Interviewer: Which surface of the target does this binder cover?

Designer: The target is a fimbrial protein from Pseudomonadota, and the 67-residue minibinder covers its C-terminal strand and the neighboring loops. All structures and binding outcomes here are computed from modelled interfaces, not measured.

Interviewer: The target sequence is MKKITMLMSAVGLAAAFGANVAHASDGSVLFQGAVIASTCKISNVSANGNVTVMLPNVGTAQLSAAGKSAGRTPFSFQLTGCSTAAYAPTQVAVAFEPGPAVNLATGRLKPTGTANPAANVEIGLLNDTYQPIKVGAAFEDQSSQVVKIVDGGATLQYAAEYVATGVATAGDASTYVTYSLVYP

The starting binder is GPPPKKRYEYELEFDDEDLEEIGRMFHELKKRSKRAYLTEKLNGDYILTGEGDDYVITFYFKRRRHQ

Backbone model:
């Protein structure tokens, strides 16, 4: 009886529905790019070249001090139809470009929502050995991995995660970054 | 400290029939530079960068929009 009464009180407040669970950070990353007739086709992106990565909800307790991380979520770029012409590139990486959401001091992405942004949290990107990528740095300084193009294809594996810059608060941690393909 | 590297920047227009020549320039730049890379931009432009001991060279290849 008393448990049902308490649940009905919590349910009656739609905005407070998350109040019984530690307010979680919700985040996604929109990777903005182009799919064009070029050296390689990116086969796992939308027609506009966009990729959206959905990170899981995490509680603020997992992000309770600067340097804590949570919600590591793999994503990839799948390249096909890479040119085999004379002098065509044989290696490829993704560069994550500078932009308004990039914190150049940390190399991570800031939440960009205006309604209820999470505080003291950023989204960090990781290469295929789970080392931090310095988003927005010059390509040679980013630590984005270089892979070989084999049989006209390549897969570039990454991960995204929340990274606390202090005691994180609940809110929207969604962000974005523009990317390019780089051929070393 | 050592003096800053000298920078050379060039802007060139291109279309699809120029792509093999861009690849050839990339190959030659890799042979002559400590590092070189070709960047494919969101809008279909390319940037070719080479870096040696005392220079950085950058070619900005702008795709012709009108054809």
């Amino acid at each position: 009886m008393k448990k049902i009464t308490m649940l009905m009180s919590a349910v009656g407040l739609a905005a407070a529905f998350g109040a019984n669970v530690a307010h979680a950070s919700d985040g996604s990353v929109l990777f903005q790019g182009a799919v064009i007739a070029s050296t390689c086709k990116i086969s796992n992106v939308s027609a506009n070249g966009n990729v959206t990565v959905m990170l899981p909800n995490v509680g603020t307790a997992q992000l309770s001090a600067a340097g804590k991380s949570a919600g590591r979520t793999p994503f990839s770029f799948q390249l096909t139809g890479c040119s085999t012409a004379a002098y065509a590139p044989t290696q490829v990486a993704v560069a994550f470009e500078p932009g308004p959401a990039v914190n150049l001091a940390t190399g991570r992405l800031k939440p960009t929502g205006t309604a209820n942004p999470a505080a003291n949290v950023e989204i960090g990107l990781l290469n295929d050995t789970y080392q931090p990528i310095k988003v927005g740095a010059a390509f040679e300084d980013q630590s984005s991995q270089v892979v070989k193009i084999v049989d006209g294809g390549a897969t570039l594996q990454y991960a995204a995660e929340y990274v606390a810059t202090g005691v994180a608060t609940a809110g929207d941690a969604s962000t974005y970054v523009t990317y390019s393909l780089v051929y070393p | 400290g050592p003096p800053p590297k000298k920078r050379y920047e060039y802007e060139l227009e291109f279309d699809d029939e120029d792509l093999e020549e861009i690849g050839r320039m990339f190959h030659e730049l890799k042979k002559r530079s400590k590092r070189a890379y070709l960047t494919e931009k969101l809008n279909g432009d390319y940037i070719l960068t080479g870096e040696g001991d005392d220079y950085v060279i950058t070619f900005y290849f702008k795709r012709r929009r009108h054809q």

What does A to R at position 36, with K to R at position 41, do to binding?

Designer: It weakens predicted binding. On the binder's second strand, A36 grazes target P184 and K41 forms a salt bridge with target E97. The mutant has no reliable pose, so contacts cannot explain the loss. The starting design remains the current lead.

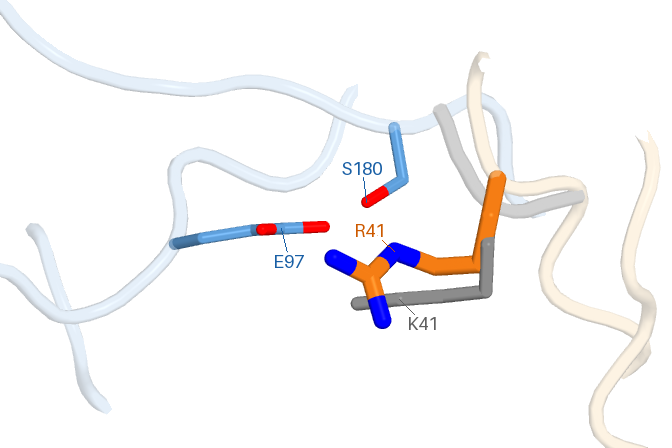
K to R at position 41, overlaid on the earlier pose near target E97 and S180, with the old side chain gray, the new orange and target residues blue. In every panel, a dashed line is a polar contact in that particular model; the discussion ignores those that don't recur across predictions.

Interviewer: True or false: K to P at position 6, with G to F at position 23, leaves binding about equal?

Designer: False; predicted binding is far better. Position 6 has no lasting contact either way. Binder G23, in the first helix, only brushes target Y87, whereas F23 nestles against target T39, S83, A85, Y87, A88 and P89. Filling that pocket plausibly helps, though neither substitution is isolated. Both carry forward into the current lead.

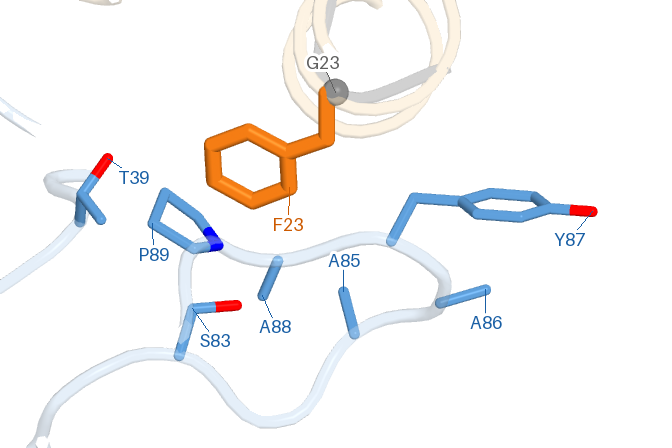
G to F at position 23, with the old binder overlaid on the mutant's pose near target T39, Y87 and P89.

Interviewer: Does affinity rise or fall with R to A at position 35 and A to L at position 36?

Designer: It is predicted to fall. Binder position 35, on the second strand, loses its salt bridge with target E140, and L36 merely skims target P184, apparently offering little in return.

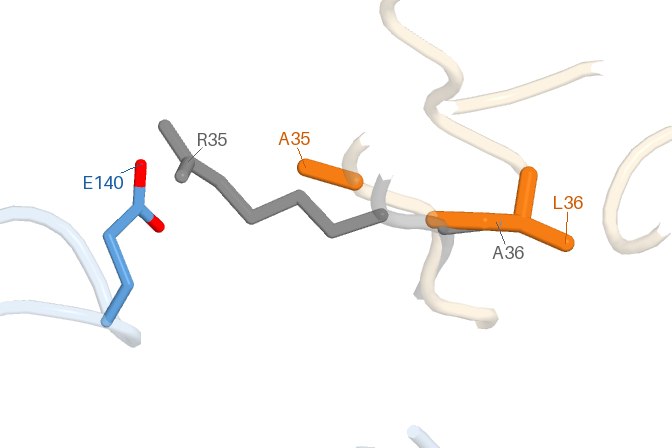
R to A at position 35 and A to L at position 36, with target E140.

Interviewer: Do L to K at position 19, E to K at position 20 and T to E at position 39 improve on the current lead?

Designer: No, predicted affinity is far poorer. The lysines loosen the helix's contacts with target A37 and A85. Binder E39 gains a hydrogen bond to target S180 but sits near target E97, where like charges may repel.

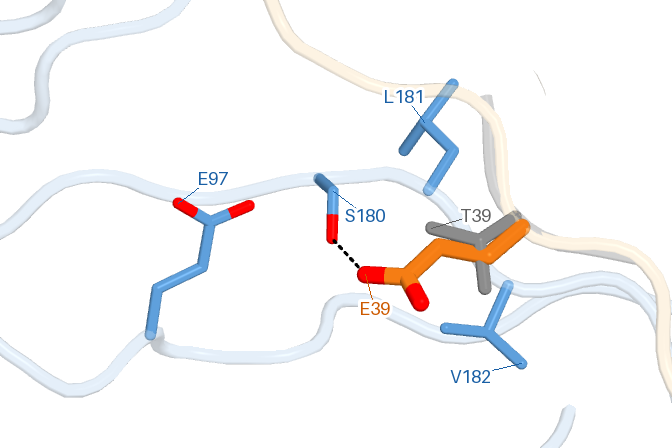
T to E at position 39, with target E97, S180 and V182.

Interviewer: Tell me what E to D at position 20, F to A at position 23 and H to K at position 27 do to affinity.

Designer: They lower it sharply in the prediction, leaving no dependable pose. In the current lead, E20 rests against target A85, and F23 and H27 against target Y87. Alanine probably leaves the pocket largely empty, though all three substitutions may contribute.

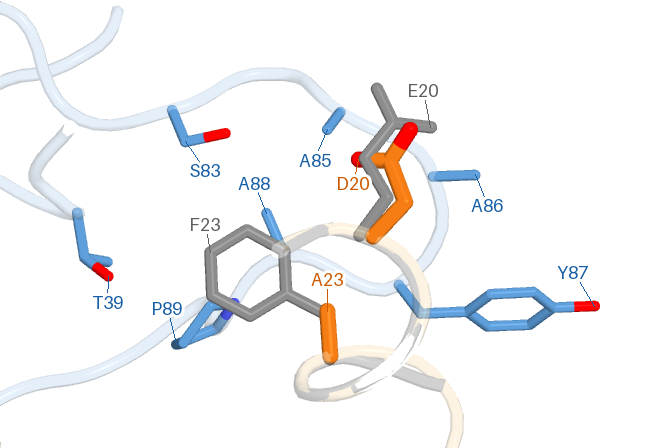
F to A at position 23 and E to D at position 20, overlaid on the earlier pose near target A85 and Y87.

Interviewer: What do F to R at position 26, E to N at position 40 and Y to L at position 46 do to binding?

Designer: They weaken modelled binding. Binder R26, on the helix, hydrogen-bonds to the backbone of target Y183 and P184, perhaps a poor trade for the ring's packing there. Binder positions 40 and 46, on the second and third strands, also lose their hydrogen bonds to target T39.

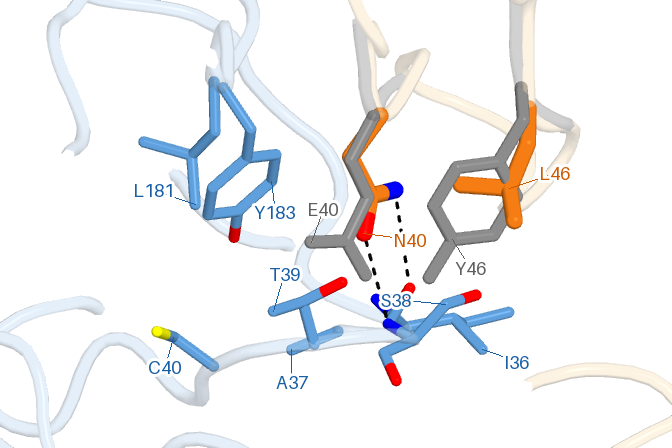
E to N at position 40 and Y to L at position 46, with target S38, T39 and L181.

Interviewer: With L to I at position 19, T to N at position 39 and R to V at position 63, the mutant roughly matches the current lead. True or false?

Designer: False; it is predicted to bind far worse. Binder I19 loses leucine's contact with target A37. On the fourth strand, V63 still touches target I36 but cannot supply arginine's hydrogen bond to the A37 backbone. Binder N39 stays against target V182, so a looser hold on the loop around A37 is one possible cause.

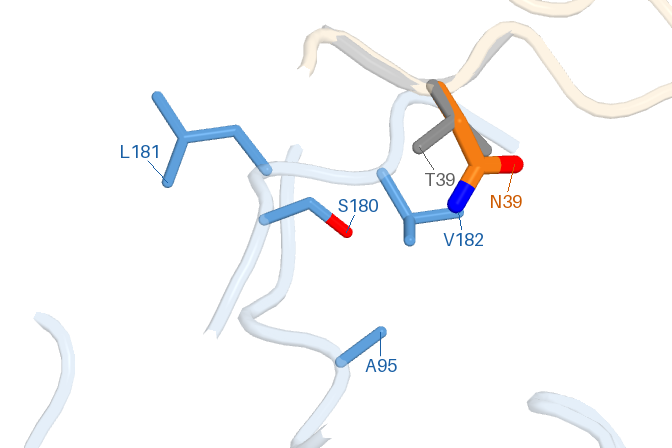
T to N at position 39, with target S180, L181 and V182.

Interviewer: Is affinity gained or lost with L to H at position 42 and Y to F at position 46?

Designer: Neither; predicted affinity is about the same. Lacking the hydroxyl, binder F46 loses the hydrogen bonds to target T39. Binder position 42, in a loop, leaves target Y179 but pairs with the backbone of target A34. These shifts may offset each other, and neither substitution is kept.

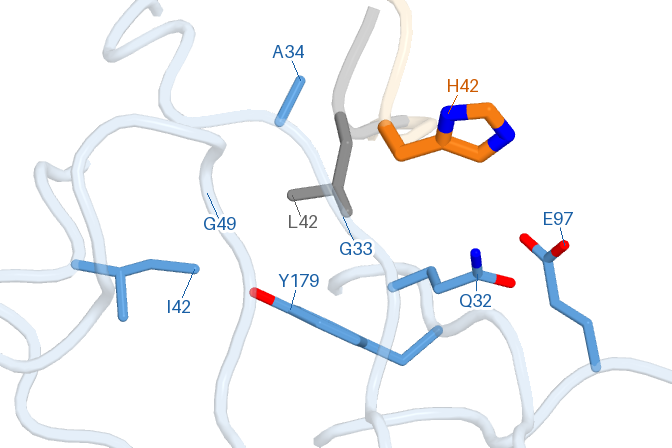
L to H at position 42, with target G33, A34 and Y179.

Interviewer: Do F to L at position 23, K to L at position 41 and L to V at position 42 give better affinity?

Designer: No, computed affinity is poorer. Binder L23 reaches target Y87, A88 and P89 but misses the rest of the pocket, and uncharged L41 cannot form the salt bridge with target E97. Either loss could matter. Binder V42 keeps the contact with target Y179.

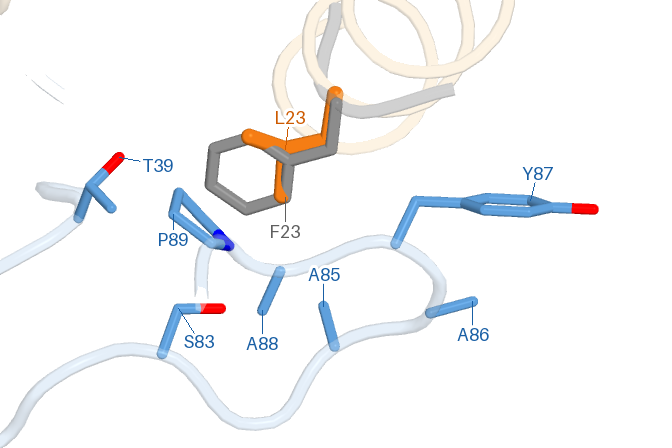
F to L at position 23, with target T39, S83, Y87 and P89.

Interviewer: Tell me how L to A at position 38 and Q to K at position 67 affect affinity.

Designer: They are predicted to lower it. Binder A38 keeps its packing and backbone hydrogen bond with target Y183, and the terminal K67 only grazes target Q32. But the pose shifts: binder F26 leaves target P89, and binder Y37 leaves target E140 and P184. Leucine's bulk may help seat these neighbors.

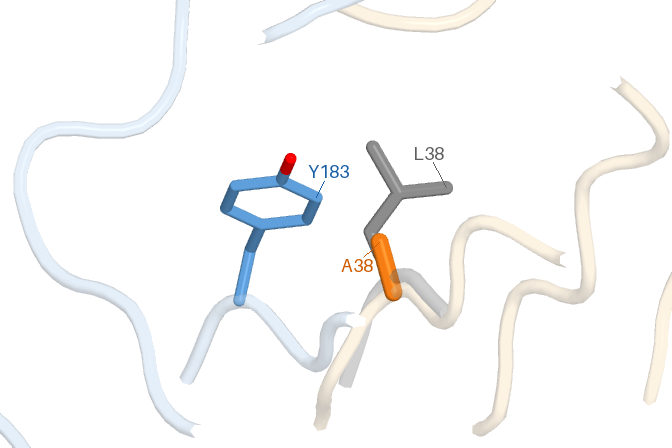
L to A at position 38, with the old binder overlaid on the mutant's pose near target Y183.

Interviewer: What happens to binding with F to M at position 26, Y to D at position 37 and Y to N at position 46?

Designer: Nothing notable; modelled binding holds steady. Binder M26 retains only target P184, binder D37 retains only target V182, and N46 has no lasting contact. The contacts do not explain why so much lost aromatic packing is tolerated. The current lead stays.

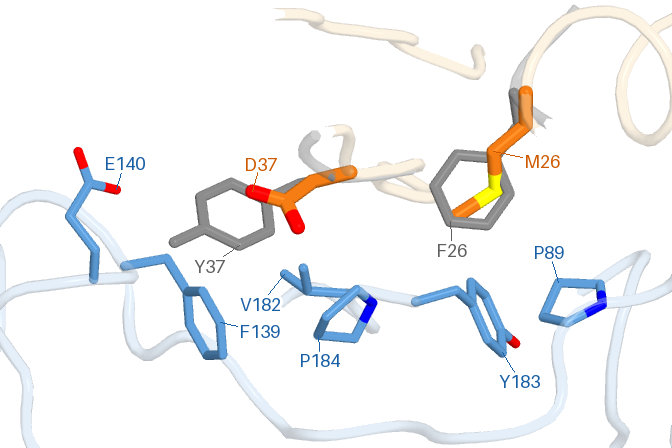
Y to D at position 37 and F to M at position 26, with target P89, F139, V182 and P184.

Interviewer: True or false: L to N at position 38, E to D at position 40 and N to Y at position 43 leave binding much the same?

Designer: False; predicted binding is far worse. In the current lead, L38 and E40 pair backbone to backbone with target Y183 and L181, while N43 skims target I36. Asparagine and aspartate tend to be poor strand formers and might disturb that pairing, but the mutant gives no trustworthy pose to check.

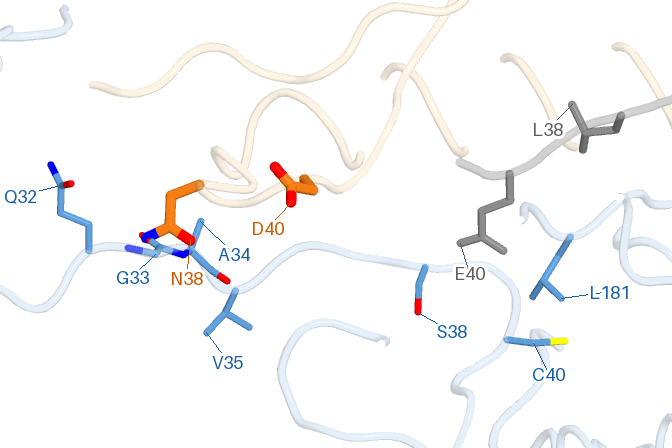
E to D at position 40 and L to N at position 38, overlaid on the earlier pose near target S38, C40 and L181.

Interviewer: Does the mutant with E to N at position 40, L to P at position 42 and Y to L at position 46 gain or lose affinity?

Designer: Neither; computed affinity is roughly conserved. Hydrogen bonds from positions 40 and 46 to target T39 disappear, but binder N40 keeps the backbone pairing with target L181, and P42 settles against target G33 and T178. That suggests the lost bonds are replaceable. None of these substitutions carries forward.

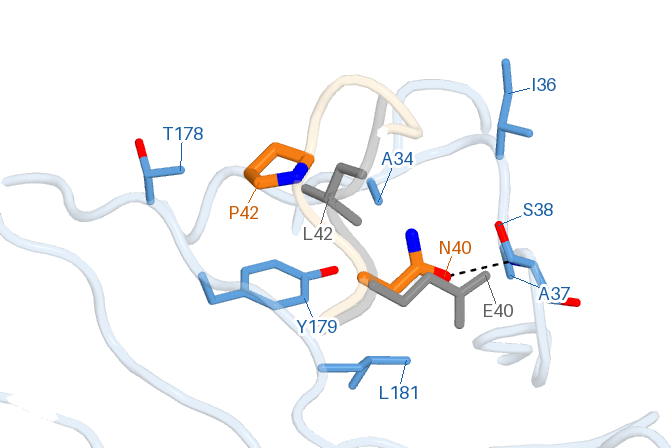
E to N at position 40 and L to P at position 42, with target S38, T178, Y179 and L181.

Interviewer: Does F to W at position 23, with L to K at position 38, improve affinity?

Designer: No, predicted affinity is far poorer, and no reliable pose emerges. In the current lead, F23 occupies the pocket and L38 lies against target Y183. The larger ring might crowd its site, or lysine's charge might be costly to bury; this mutant alone cannot separate the two.

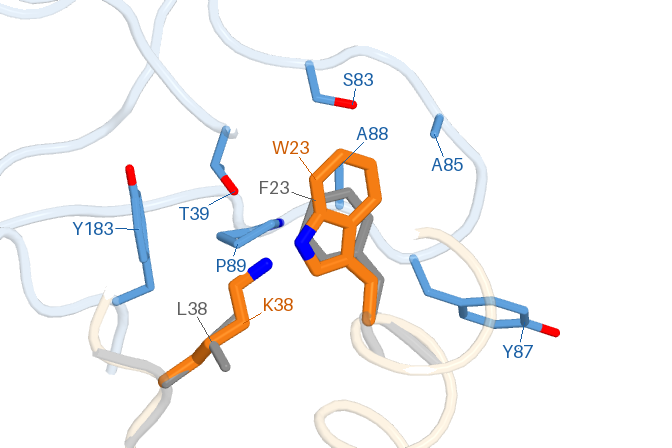
F to W at position 23 and L to K at position 38, overlaid on the earlier pose near target Y87, P89 and Y183.

Interviewer: Tell me what L to E at position 19, L to I at position 38 and K to V at position 41 do to affinity.

Designer: They greatly lower modelled affinity. The binder's original leucines touch target A37 and Y183, and its lysine pairs with target E97. Adding charge at a nonpolar contact, reshaping another contact and removing a salt bridge could all hurt, but without a dependable pose this remains inference.

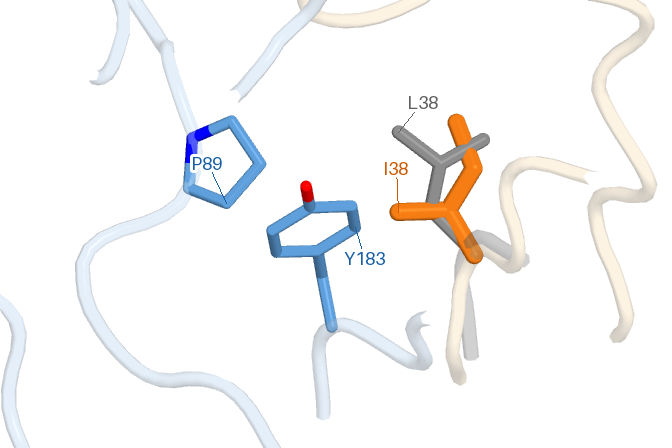
L to I at position 38, overlaid on the earlier pose near target P89 and Y183.

Interviewer: What do F to W at position 23, T to I at position 39 and L to Q at position 42 do to binding?

Designer: They strengthen predicted binding. Binder W23 keeps phenylalanine's pocket contacts and, having a ring NH, adds a hydrogen bond to target T39. Binder Q42 adds one to target Y179, while I39 only brushes the target strand. No single substitution can take the credit, and all three enter the current lead. Since tryptophan fits here, lysine at position 38 looks the likelier problem in the earlier tryptophan mutant.

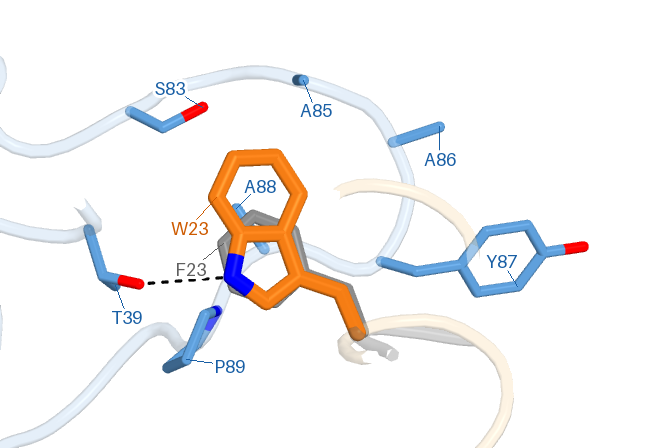
F to W at position 23, with target T39, S83, Y87 and P89.

Interviewer: True or false: F to W at position 26, with A to E at position 36, binds about as well as the current lead?

Designer: False; it is predicted to bind worse. Binder W26 touches target P89, Y183 and P184, as phenylalanine does, and E36 only grazes P184. The contacts offer no clear reason for the drop, and neither substitution is kept.

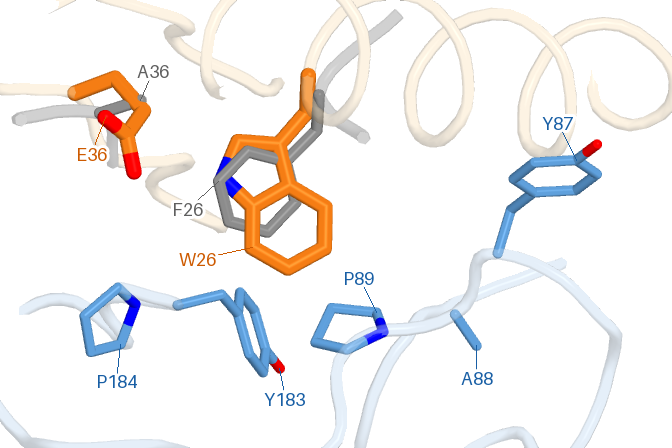
F to W at position 26 and A to E at position 36, with target P89, Y183 and P184.

Interviewer: Which design comes out best overall?

Designer: The one carrying P6, W23, I39 and Q42, which is predicted to bind far better than the start, with a confidently modelled interface. Its sequence is GPPPKPRYEYELEFDDEDLEEIWRMFHELKKRSKRAYLIEKQNGDYILTGEGDDYVITFYFKRRRHQ

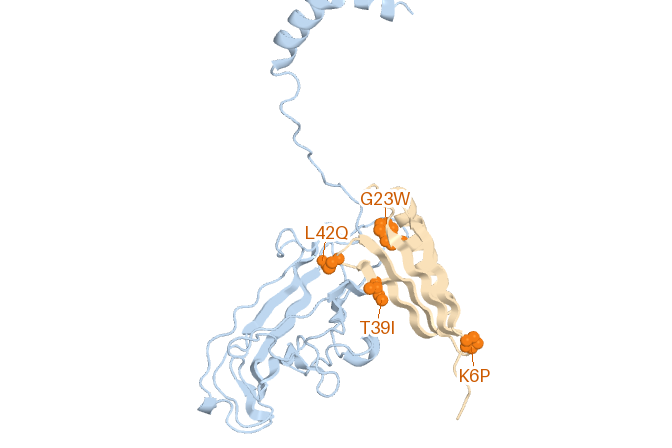
The whole final complex, with the target pale blue, the binder pale orange and side chains that differ from the start as orange spheres.

Interviewer: What does this target want from a binder?

Designer: The predictions favor a large aromatic side chain at binder position 23, filling the pocket lined by target T39, S83, A85, Y87, A88 and P89. They also favor a strand whose backbone pairs with target L181 and Y183 through binder positions 40 and 38, with leucine at 38.

Around that core, the favored design has binder L19 and R63 holding target A37, F26 against target P184, and Q42 hydrogen-bonding to target Y179. Positive charges at binder positions 35 and 41 meet target E140 and E97. Positions 37, 42 and 46 appear more forgiving.

Because the substitutions come in groups, these preferences are inferences. The predictions argue against shrinking position 23, replacing the leucines at 19 and 38, removing either salt bridge, or putting a negative charge at binder position 39 beside target E97.